# Fitting a Three-Contact-Surface Minibinder to a Putative Esterase

The target was a putative esterase from Bacillota, and the sequence used may be one domain of the full protein.

Target sequence: MSPWYMPSIYSKEKSFSGGADEYLRLLIDEILPKAKEMIEGEPGFTGIAGYSLAGLFAVYAMYKTDAFDRVASMSGSLWFYDFMEYCKRNNCRKLPDKIYFSLGDKEANTRNPILKTVDDNTRELSEYFKKLGSEVIFELNNGNHFTDTVPRSAKGIKAIL

The binder was a minibinder of 63 residues.

Starting design: MSEKVRELLKKYFPEEALKESDKILEIVEKEMKELGIKFLAVPIPMEDKKGVDQLFIVLKKKN

Predicted complex (target, then binder):
């Protein structure tokens, strides 16, 4: 099975239901149940976190499942075509209690007109979910997209605990 | 990565990607040092990248 990018977020459902929807089904139906065996009983909460494309996926999951109480997106690919419109046109299956967004302070300093939108998009989406009722943290970190990615991921996970 | 999750993921990802998940999880766990939390790092499918992005699942034990 070929890996799929997060498919286009266009109005064509096929673009969203490609690799992302299939992987989410695998995650919810098979991975998550096996992961829950690592703890005794039901968790107090379940969170999902990701960096870059996985950050985009973590936000997307809010619209497709009710499995996650906490979400973290570190340098999420929120420049992804039409994703901002998707989030505003649709309702979450479950609004998380806490959401963390982070971005490197150099990421929007680029000539690429698509990538340049990432700062505005991340800030806008942060305010959007805050208005919907989530506890939202937005953090600007030093550096570009590739700076300290693993420590920044740990920071994001810690922030949603 | 738990062995049960690894056995499942072998159907979808090469061993190389699963080893990368293990490395990244180890680093994140060292950064965290939290009690009452279990982490899982799993790869995101990416056809045209040699490495893979990581997705983290966080399970918080009840107080």
């Amino acid at each position: 099975m070929s890996p799929w990018y997060m498919p286009s977020i266009y109005s064509k459902e096929k673009s969203f239901s490609g690799g992302a929807d299939e992987y989410l089904r695998l995650l919810i139906d098979e991975i998550l149940p096996k992961a829950k065996e690592m703890i005794e009983g039901e968790p107090g909460f379940t969170g999902i976190a990701g960096y870059s494309l996985a950050g985009l996926f973590a936000v997307y999951a809010m619209y497709k499942t009710d499995a996650f109480d906490r979400v973290a997106s570190m340098s999420g690919s929120l420049w992804f075509y039409d994703f901002m419109e998707y989030c505003k046109r649709n309702n979450c299956r479950k609004l998380p209690d806490k959401i963390y967004f982070s971005l490197g302070d150099k990421e929007a300093n680029t000539r690429n007109p698509i990538l340049k939108t990432v700062d505005d998009n991340t800030r806008e989406l942060s305010e959007y979910f805050k208005k919907l009722g989530s506890e939202v943290i937005f953090e600007l970190n030093n550096g570009n997209h590739f700076t300290d990615t693993v420590p920044r991921s740990a920071k994001g996970i810690k922030a949603i605990l | 990565m738990s062995e049960k999750v690894r056995e499942l993921l072998k159907k979808y990802f090469p061993e190389e990607a699963l080893k990368e998940s293990d490395k990244i999880l180890e680093i994140v766990e060292k950064e965290m040092k939290e009690l009452g939390i279990k982490f899982l790092a799993v790869p995101i499918p990416m056809e045209d990248k040699k490495g893979v992005d990581q997705l983290f699942i966080v399970l918080k034990k009840k107080n």

No binder described here was made or tested: the structures are computed, and every statement about binding is a prediction.

In its modelled pose, the starting design met the target along three surfaces. Its first helix lay against the target helix that runs through Y23, L26, I31 and K34, with binder L8, L9, Y12 and F13 facing it and binder K4 forming a salt bridge with target E37. Its second helix placed I27, V28 and M32 near target V150, A154, I157 and K158. Between them, the binder's second strand, L55 to K60, paired backbone to backbone with target residues G44, F45, G47 and A49, while its side chains reached nonpolar residues such as L27, I48 and F57. The loop before that strand, with I44, P45 and M46, covered target Y23, L53 and A54.

Each variant below was built on the best design so far, called the template.

## 1. I44→V

The change was I44→V, in the loop before the second strand. I44 packed against target Y23 and A54. With valine introduced, the predicted verdict for binding was improvement, and this variant became the template. V44 touched Y23 and A54 only lightly, while binder V5 gained A35 and binder I24 gained V150; binder E34 lost L161. The smaller side chain may simply have suited this crowded spot better.

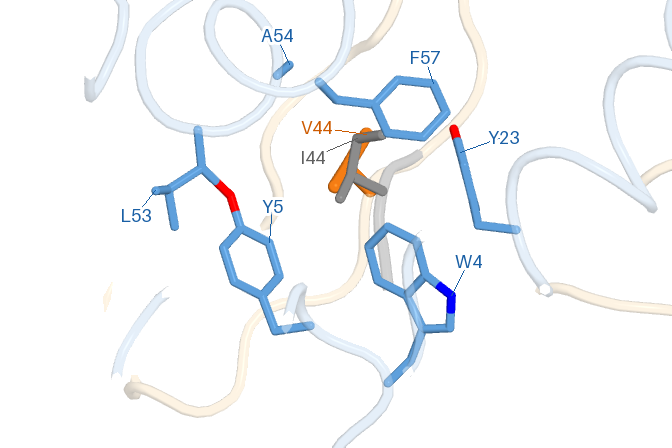
Close-up of I44→V, with the old side chain in gray, the new one in orange and target residues W4, Y5, Y23, L53, A54 and F57 in blue. Dashes in these pictures mark polar contacts in a single prediction; the description keeps to bonds found in a majority of the models.

## 2. V44→I and D53→E

Two loop changes were combined, V44→I and D53→E. V44 made light contact with target Y23 and A54, and D53 with Y51, S52, L53 and A54. Predicted affinity stood below that of the template, which was kept. I44 now packed against M1, Y23, A54 and F57, and the side chain of E53 hydrogen-bonded to S52 and to the backbone of L53 and A54. The added contacts do not explain the loss, and the pair leaves each change's share unknown.

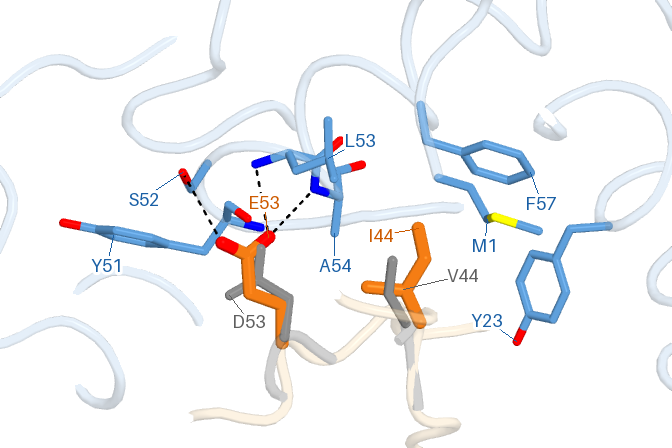
Close-up of V44→I and D53→E, with target residues M1, Y23, Y51, S52, L53, A54 and F57.

## 3. V52→I

The change was V52→I, in the loop leading into the second strand, where V52 had no steady contact with the target. The variant was scored as inconsequential for predicted binding, and the template stayed. I52 found no steady partner either. Elsewhere, binder M32 gained L161 while binder I24 lost V150. A longer nonpolar side chain probably offers little when it meets nothing.

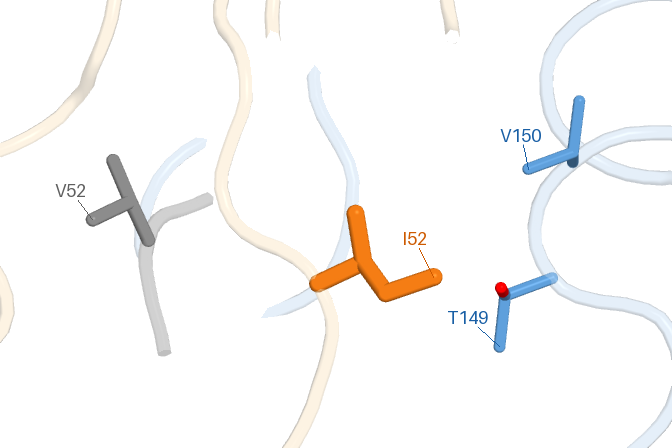
Close-up of V52→I, with the old binder laid onto the new pose and target residues T149 and V150 drawn.

## 4. V5→I and Q54→N

This variant joined V5→I, in the first helix, to Q54→N, just before the second strand. V5 packed against target K34, A35 and M38; Q54 lightly touched A49, G50, Y51 and A54. After the changes, the binder was predicted to bind more loosely, so the template was retained. I5 kept the same three neighbors, and N54 gained a backbone pairing with Y51 and a hydrogen bond to S153. Nothing in these contacts accounts for the result, and the two changes were not separated.

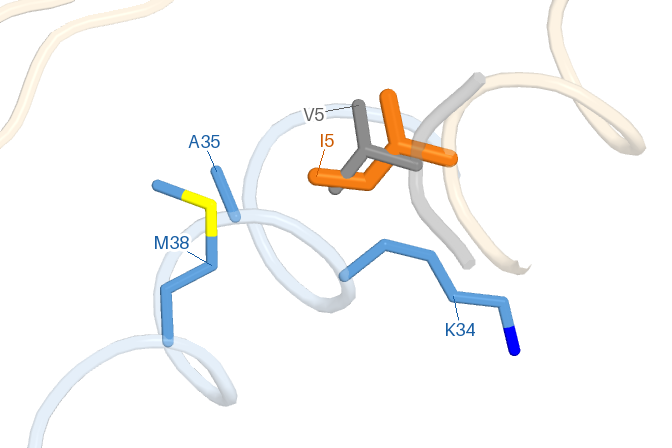
Close-up of V5→I, with target residues K34, A35 and M38.

## 5. Y12→L and P45→K

The changes were Y12→L, in the first helix, and P45→K, in the loop near target Y23. Y12 packed against target L26 and E30 and hydrogen-bonded to E30, while P45 packed against Y23. The predicted verdict was an equivalent binder, and the template remained. The pose shifted: L12 only grazed I31, and the backbone of K45 hydrogen-bonded to Y23. Leucine cannot replace tyrosine's hydrogen bond, but new contacts from binder I24 and I27 to A154 may have offset its loss.

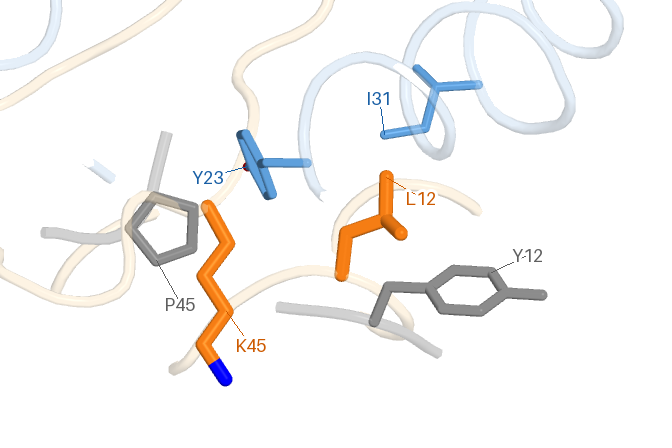
Close-up of Y12→L and P45→K, with the old binder laid onto the new pose and target residues Y23 and I31 drawn.

## 6. K60→E

The change was K60→E, near the end of the second strand. K60 paired through its backbone with target G44 and F45 and packed against F45. The predicted consequence for binding was impairment, and the template was unchanged. E60 kept the backbone pairing and packed against both G44 and F45, so lost contact was not the cause. The reversed charge is a likelier one, since the target carries acidic E42 close by in its sequence.

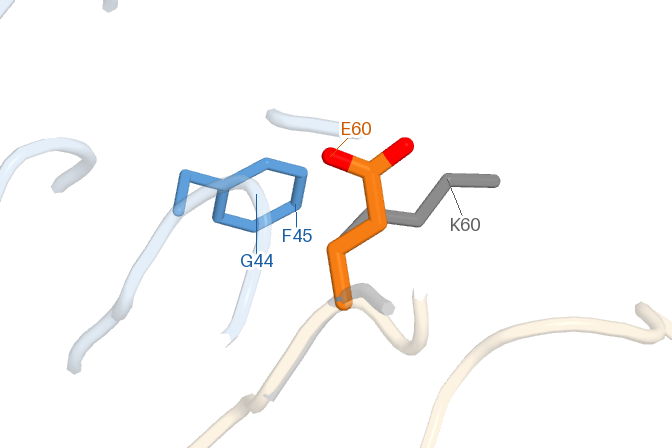
Close-up of K60→E, with target residues G44 and F45.

## 7. V44→I and Q54→N

Here V44→I was combined with Q54→N. V44 lightly touched target Y23 and A54; Q54 lightly touched A49, G50, Y51 and A54. With both introduced, the predicted verdict for binding was impairment, and the template stood. I44 packed more fully against Y23 and A54, and N54 kept the light contacts of Q54. Binder V5 lost A35 and binder I24 lost V150. This fits a preference for the smaller valine at position 44, though the second change may have contributed.

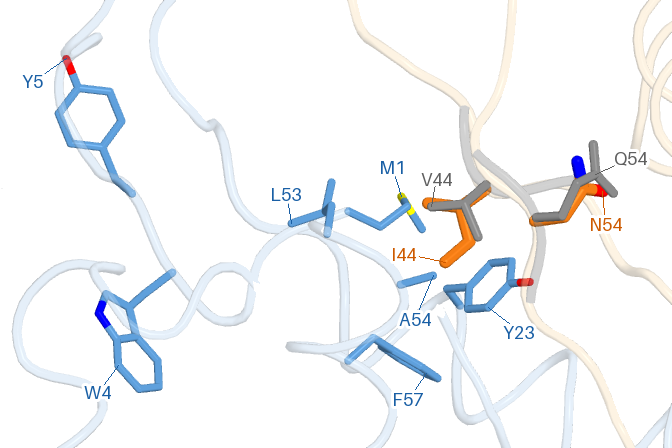
Close-up of V44→I and Q54→N, with target residues M1, W4, Y5, Y23, L53, A54 and F57.

## 8. I24→L and I57→G

The changes were I24→L, in the second helix, and I57→G, in the second strand. I24 packed against target V150, and I57 against L27, I48 and F68. Predicted affinity stood level with that of the template, which was kept. The pose shifted. L24 reached V150, S153 and A154, whereas G57, with no side chain to offer, only brushed L32 and G47. Gains at position 24 and in the first helix may have balanced that loss.

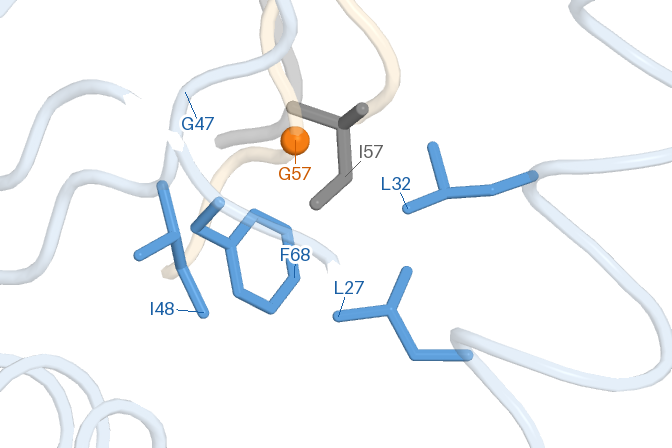
Close-up of I57→G, with target residues L27, L32, G47, I48 and F68.

## 9. K61→H

The change was K61→H, just past the second strand, where K61 lightly touched target G44. This variant was scored as inconsequential for predicted binding, leaving the template in place. H61 packed against I39, a nonpolar loop residue of the target. One modest new contact from a still-polar side chain was apparently too little to matter.

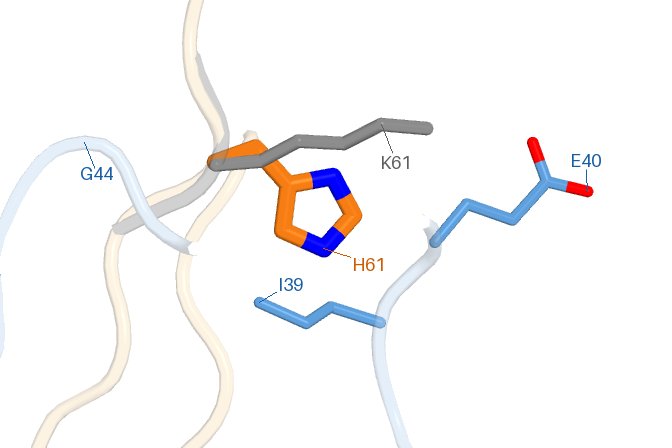
Close-up of K61→H, with target residues I39, E40 and G44.

## 10. F13→W

The change was F13→W, at the end of the first helix. F13 packed against target Y23 and L26. After it, the binder was predicted to bind more loosely, and the template was retained. W13 packed against the same two residues, and binder P45 gained M1. The contacts do not show a cause; the larger aromatic side chain may have been harder to accommodate.

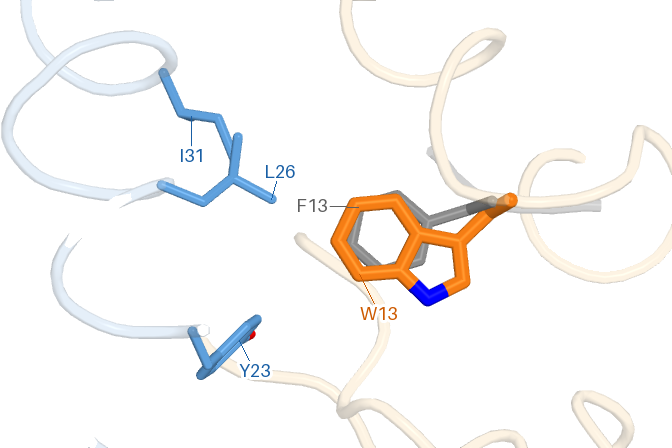
Close-up of F13→W, with target residues Y23, L26 and I31.

## 11. L9→V

The change was L9→V, in the first helix, where L9 packed against target I31. The predicted verdict was an impaired binder, so the template stayed. V9 touched I31 only lightly. Binder V5 lost K34 and A35, and binder F13 lost L26, although the second strand gained contacts with A54 and I157. The shorter side chain probably filled the space beside I31 less well.

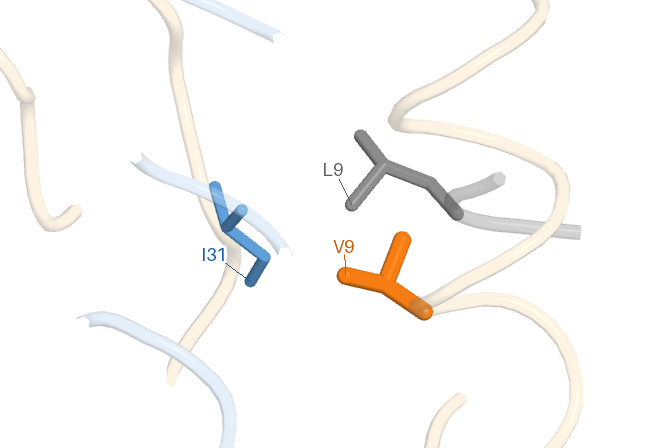
Close-up of L9→V, with target residue I31.

## 12. K11→R

The change was K11→R, in the first helix, where K11 had no steady contact with the target. The predicted consequence for binding was no net effect, and the template was unchanged. R11 lightly touched E30. Since both side chains are positively charged, little had changed in character.

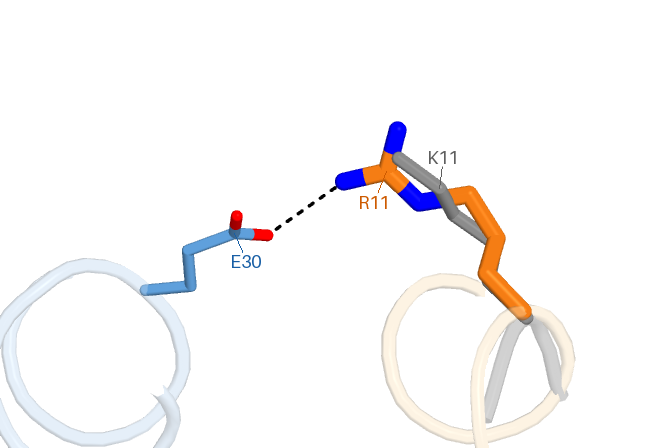
Close-up of K11→R, with target residue E30.

## 13. L8→M and L55→M

This variant combined L8→M, in the first helix, with L55→M, in the second strand. L8 packed against target E30, I31 and K34, and L55 against Y23, L27, I48 and F57. With both introduced, the predicted verdict for binding was impairment, and the template stood. M8 kept all its neighbors; M55 exchanged L27 for A54. Binder I57 also lost L27, while binder V42 gained it. These mixed contacts do not settle the cause or divide it between the changes.

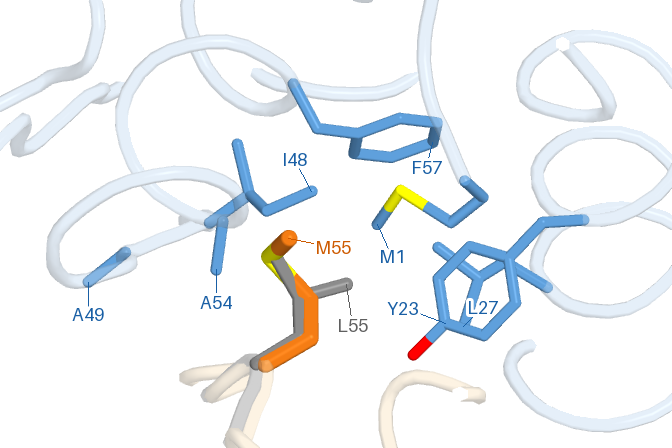
Close-up of L55→M, with target residues M1, Y23, L27, I48, A49, A54 and F57.

## 14. K4→Y

The change was K4→Y, near the start of the first helix. K4 lay in light contact with target K34 and E37. Predicted affinity stood below that of the template, which was kept. Y4 packed against K34, but binder L8 lost I31 and K34, and binder V5 lost A35. The change also removed a positive charge from beside acidic E37, a plausible part of the cost.

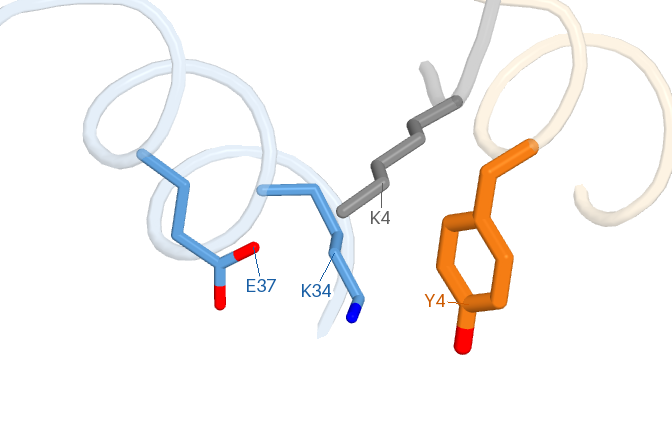
Close-up of K4→Y, with target residues K34 and E37.

## 15. L8→F and D53→E

The changes were L8→F, in the first helix, and D53→E, in the loop before the second strand. L8 packed against target E30, I31 and K34; D53 lightly touched Y51, S52, L53 and A54. The variant was scored as inconsequential for predicted binding, and the template remained. F8 kept the neighbors of L8, and the side chain of E53 hydrogen-bonded to the backbone of L53. The first helix apparently had room for the aromatic ring, though the pairing could hide opposing effects.

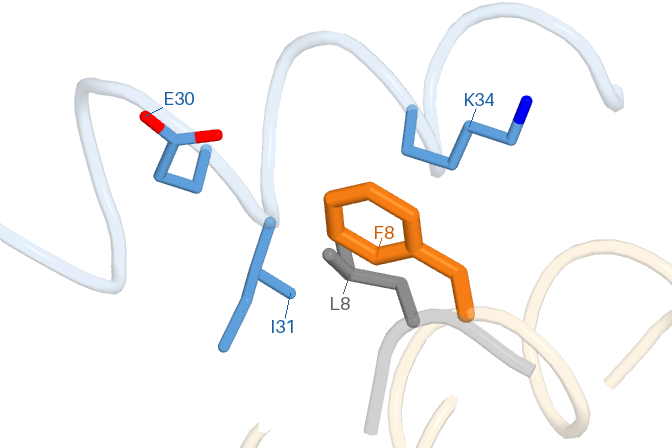
Close-up of L8→F, with target residues E30, I31 and K34.

## 16. V28→T and K60→E

Here V28→T, in the second helix, was joined to K60→E, in the second strand. V28 packed against target A154; K60 paired with the backbone of G44 and F45 and packed against F45. After the changes, the binder was predicted to bind more loosely, and the template was retained. T28 still met A154, and E60 kept all the contacts of K60. The acidic residue had also scored worse alone, so its charge probably contributed; the effect of threonine remains unclear.

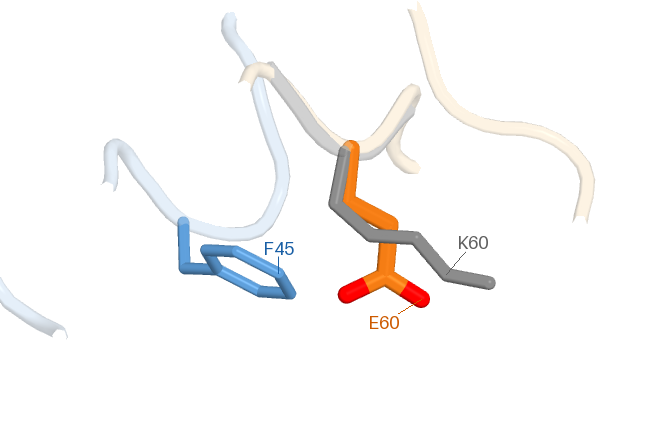
Close-up of K60→E, with target residue F45.

## 17. K38→T and V58→I

The changes were K38→T, in the loop before the first strand, and V58→I, in the second strand. Binder K38 packed against target M38 and I39; V58 paired with the backbone of G47 and packed against it. The predicted verdict was an improved binder, and this variant became the template. T38 kept only M38. I58 preserved the backbone pairing and added I48 and I157. Its larger nonpolar side chain may have helped, but the two changes were not separated.

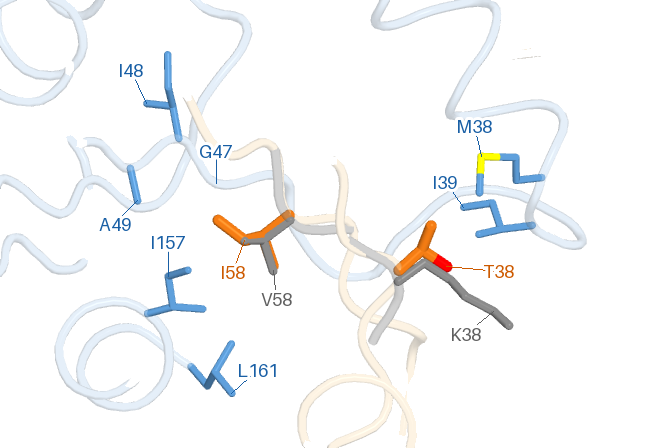
Close-up of V58→I and K38→T, with target residues M38, I39, G47, I48, A49, I157 and L161.

## 18. V52→I and K61→I

The changes were V52→I and K61→I, on either side of the second strand. V52 had no steady contact with the target, and K61 lightly touched G44. The predicted consequence for binding was a large enhancement, and this variant became the template. The pose shifted: I52 packed against Y51, F146 and T149, and I61 against I39. Binder K4 and L8 gained M38, while V5 lost K34 and M38. New nonpolar contact at both positions is a likely reason. V52→I had made no difference alone on an earlier template, where it met nothing.

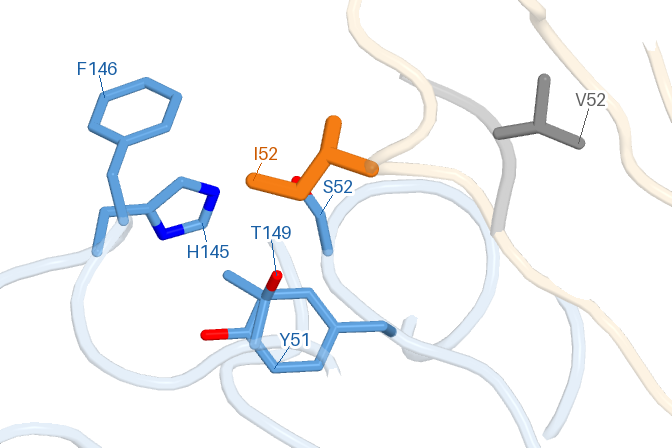
Close-up of V52→I, with the old binder laid onto the new pose and target residues Y51, S52, H145, F146 and T149 drawn.

## 19. I27→V

The change was I27→V, in the second helix, where I27 packed against target A154. With valine introduced, the predicted verdict for binding was no change, and the template stayed. V27 still packed against A154. Binder K50 gained F146, while binder E20 lost V150. The slightly smaller nonpolar side chain evidently served as well here.

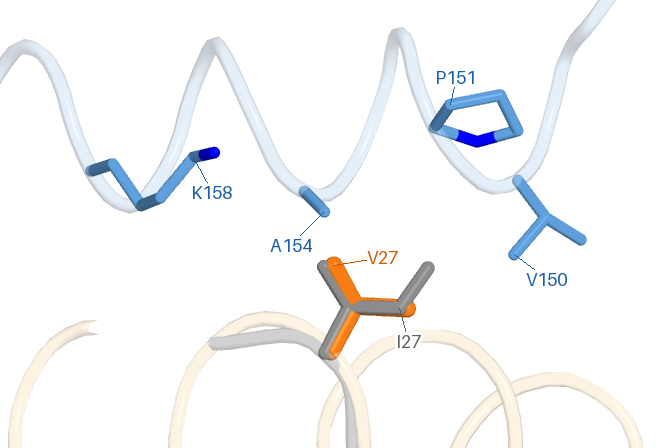
Close-up of I27→V, with target residues V150, P151, A154 and K158.

## The Final Design

The overall best was the variant with V52→I and K61→I, which also carried I44→V, K38→T and V58→I. Its predicted binding was far better than that of the starting design.

Final design: MSEKVRELLKKYFPEEALKESDKILEIVEKEMKELGITFLAVPVPMEDKKGIDQLFIILKIKN

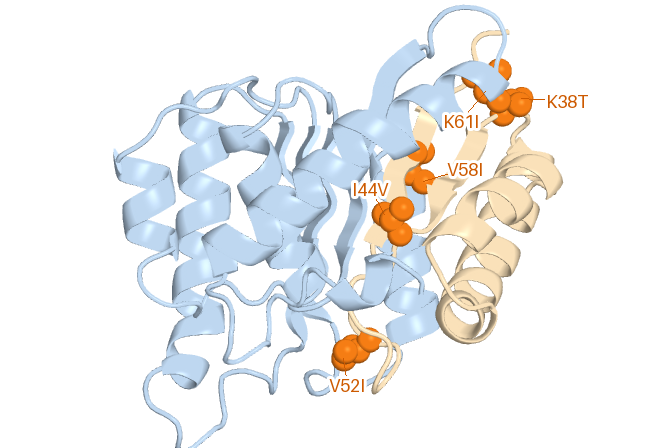
The whole final complex, with the target in pale blue, the binder in pale orange and the side chains that differ from the start shown as orange spheres.

## What This Target Wants from a Binder

The predictions favor a binder that pairs its second strand with target G44 to A49 and surrounds that pairing with nonpolar side chains. Position 58 suits isoleucine, which reaches I48 or I157 beside the strand. Isoleucines at 52 and 61 can cover F146 and I39, but they were favored as a pair; at 52, isoleucine alone did nothing on an earlier template. The shares of K38→T and V58→I also remain unresolved.

In the first helix, leucine at 9 and phenylalanine at 13 were favored over the single alternatives tried, valine and tryptophan. Lysine at 4 was favored over tyrosine, consistent with a positive charge near E37. In the second helix, position 27 needs a nonpolar side chain against A154, and isoleucine and valine served equally.

In the loop at 44, the predictions favor valine over isoleucine, even though isoleucine made more contacts. At 60, they advise against glutamate, which lost both alone and in combination. Asparagine at 54 appeared only in losing pairs, so it merits caution rather than a firm rule. More broadly, extra contacts did not reliably bring better predicted binding: size and charge had to suit the site as well.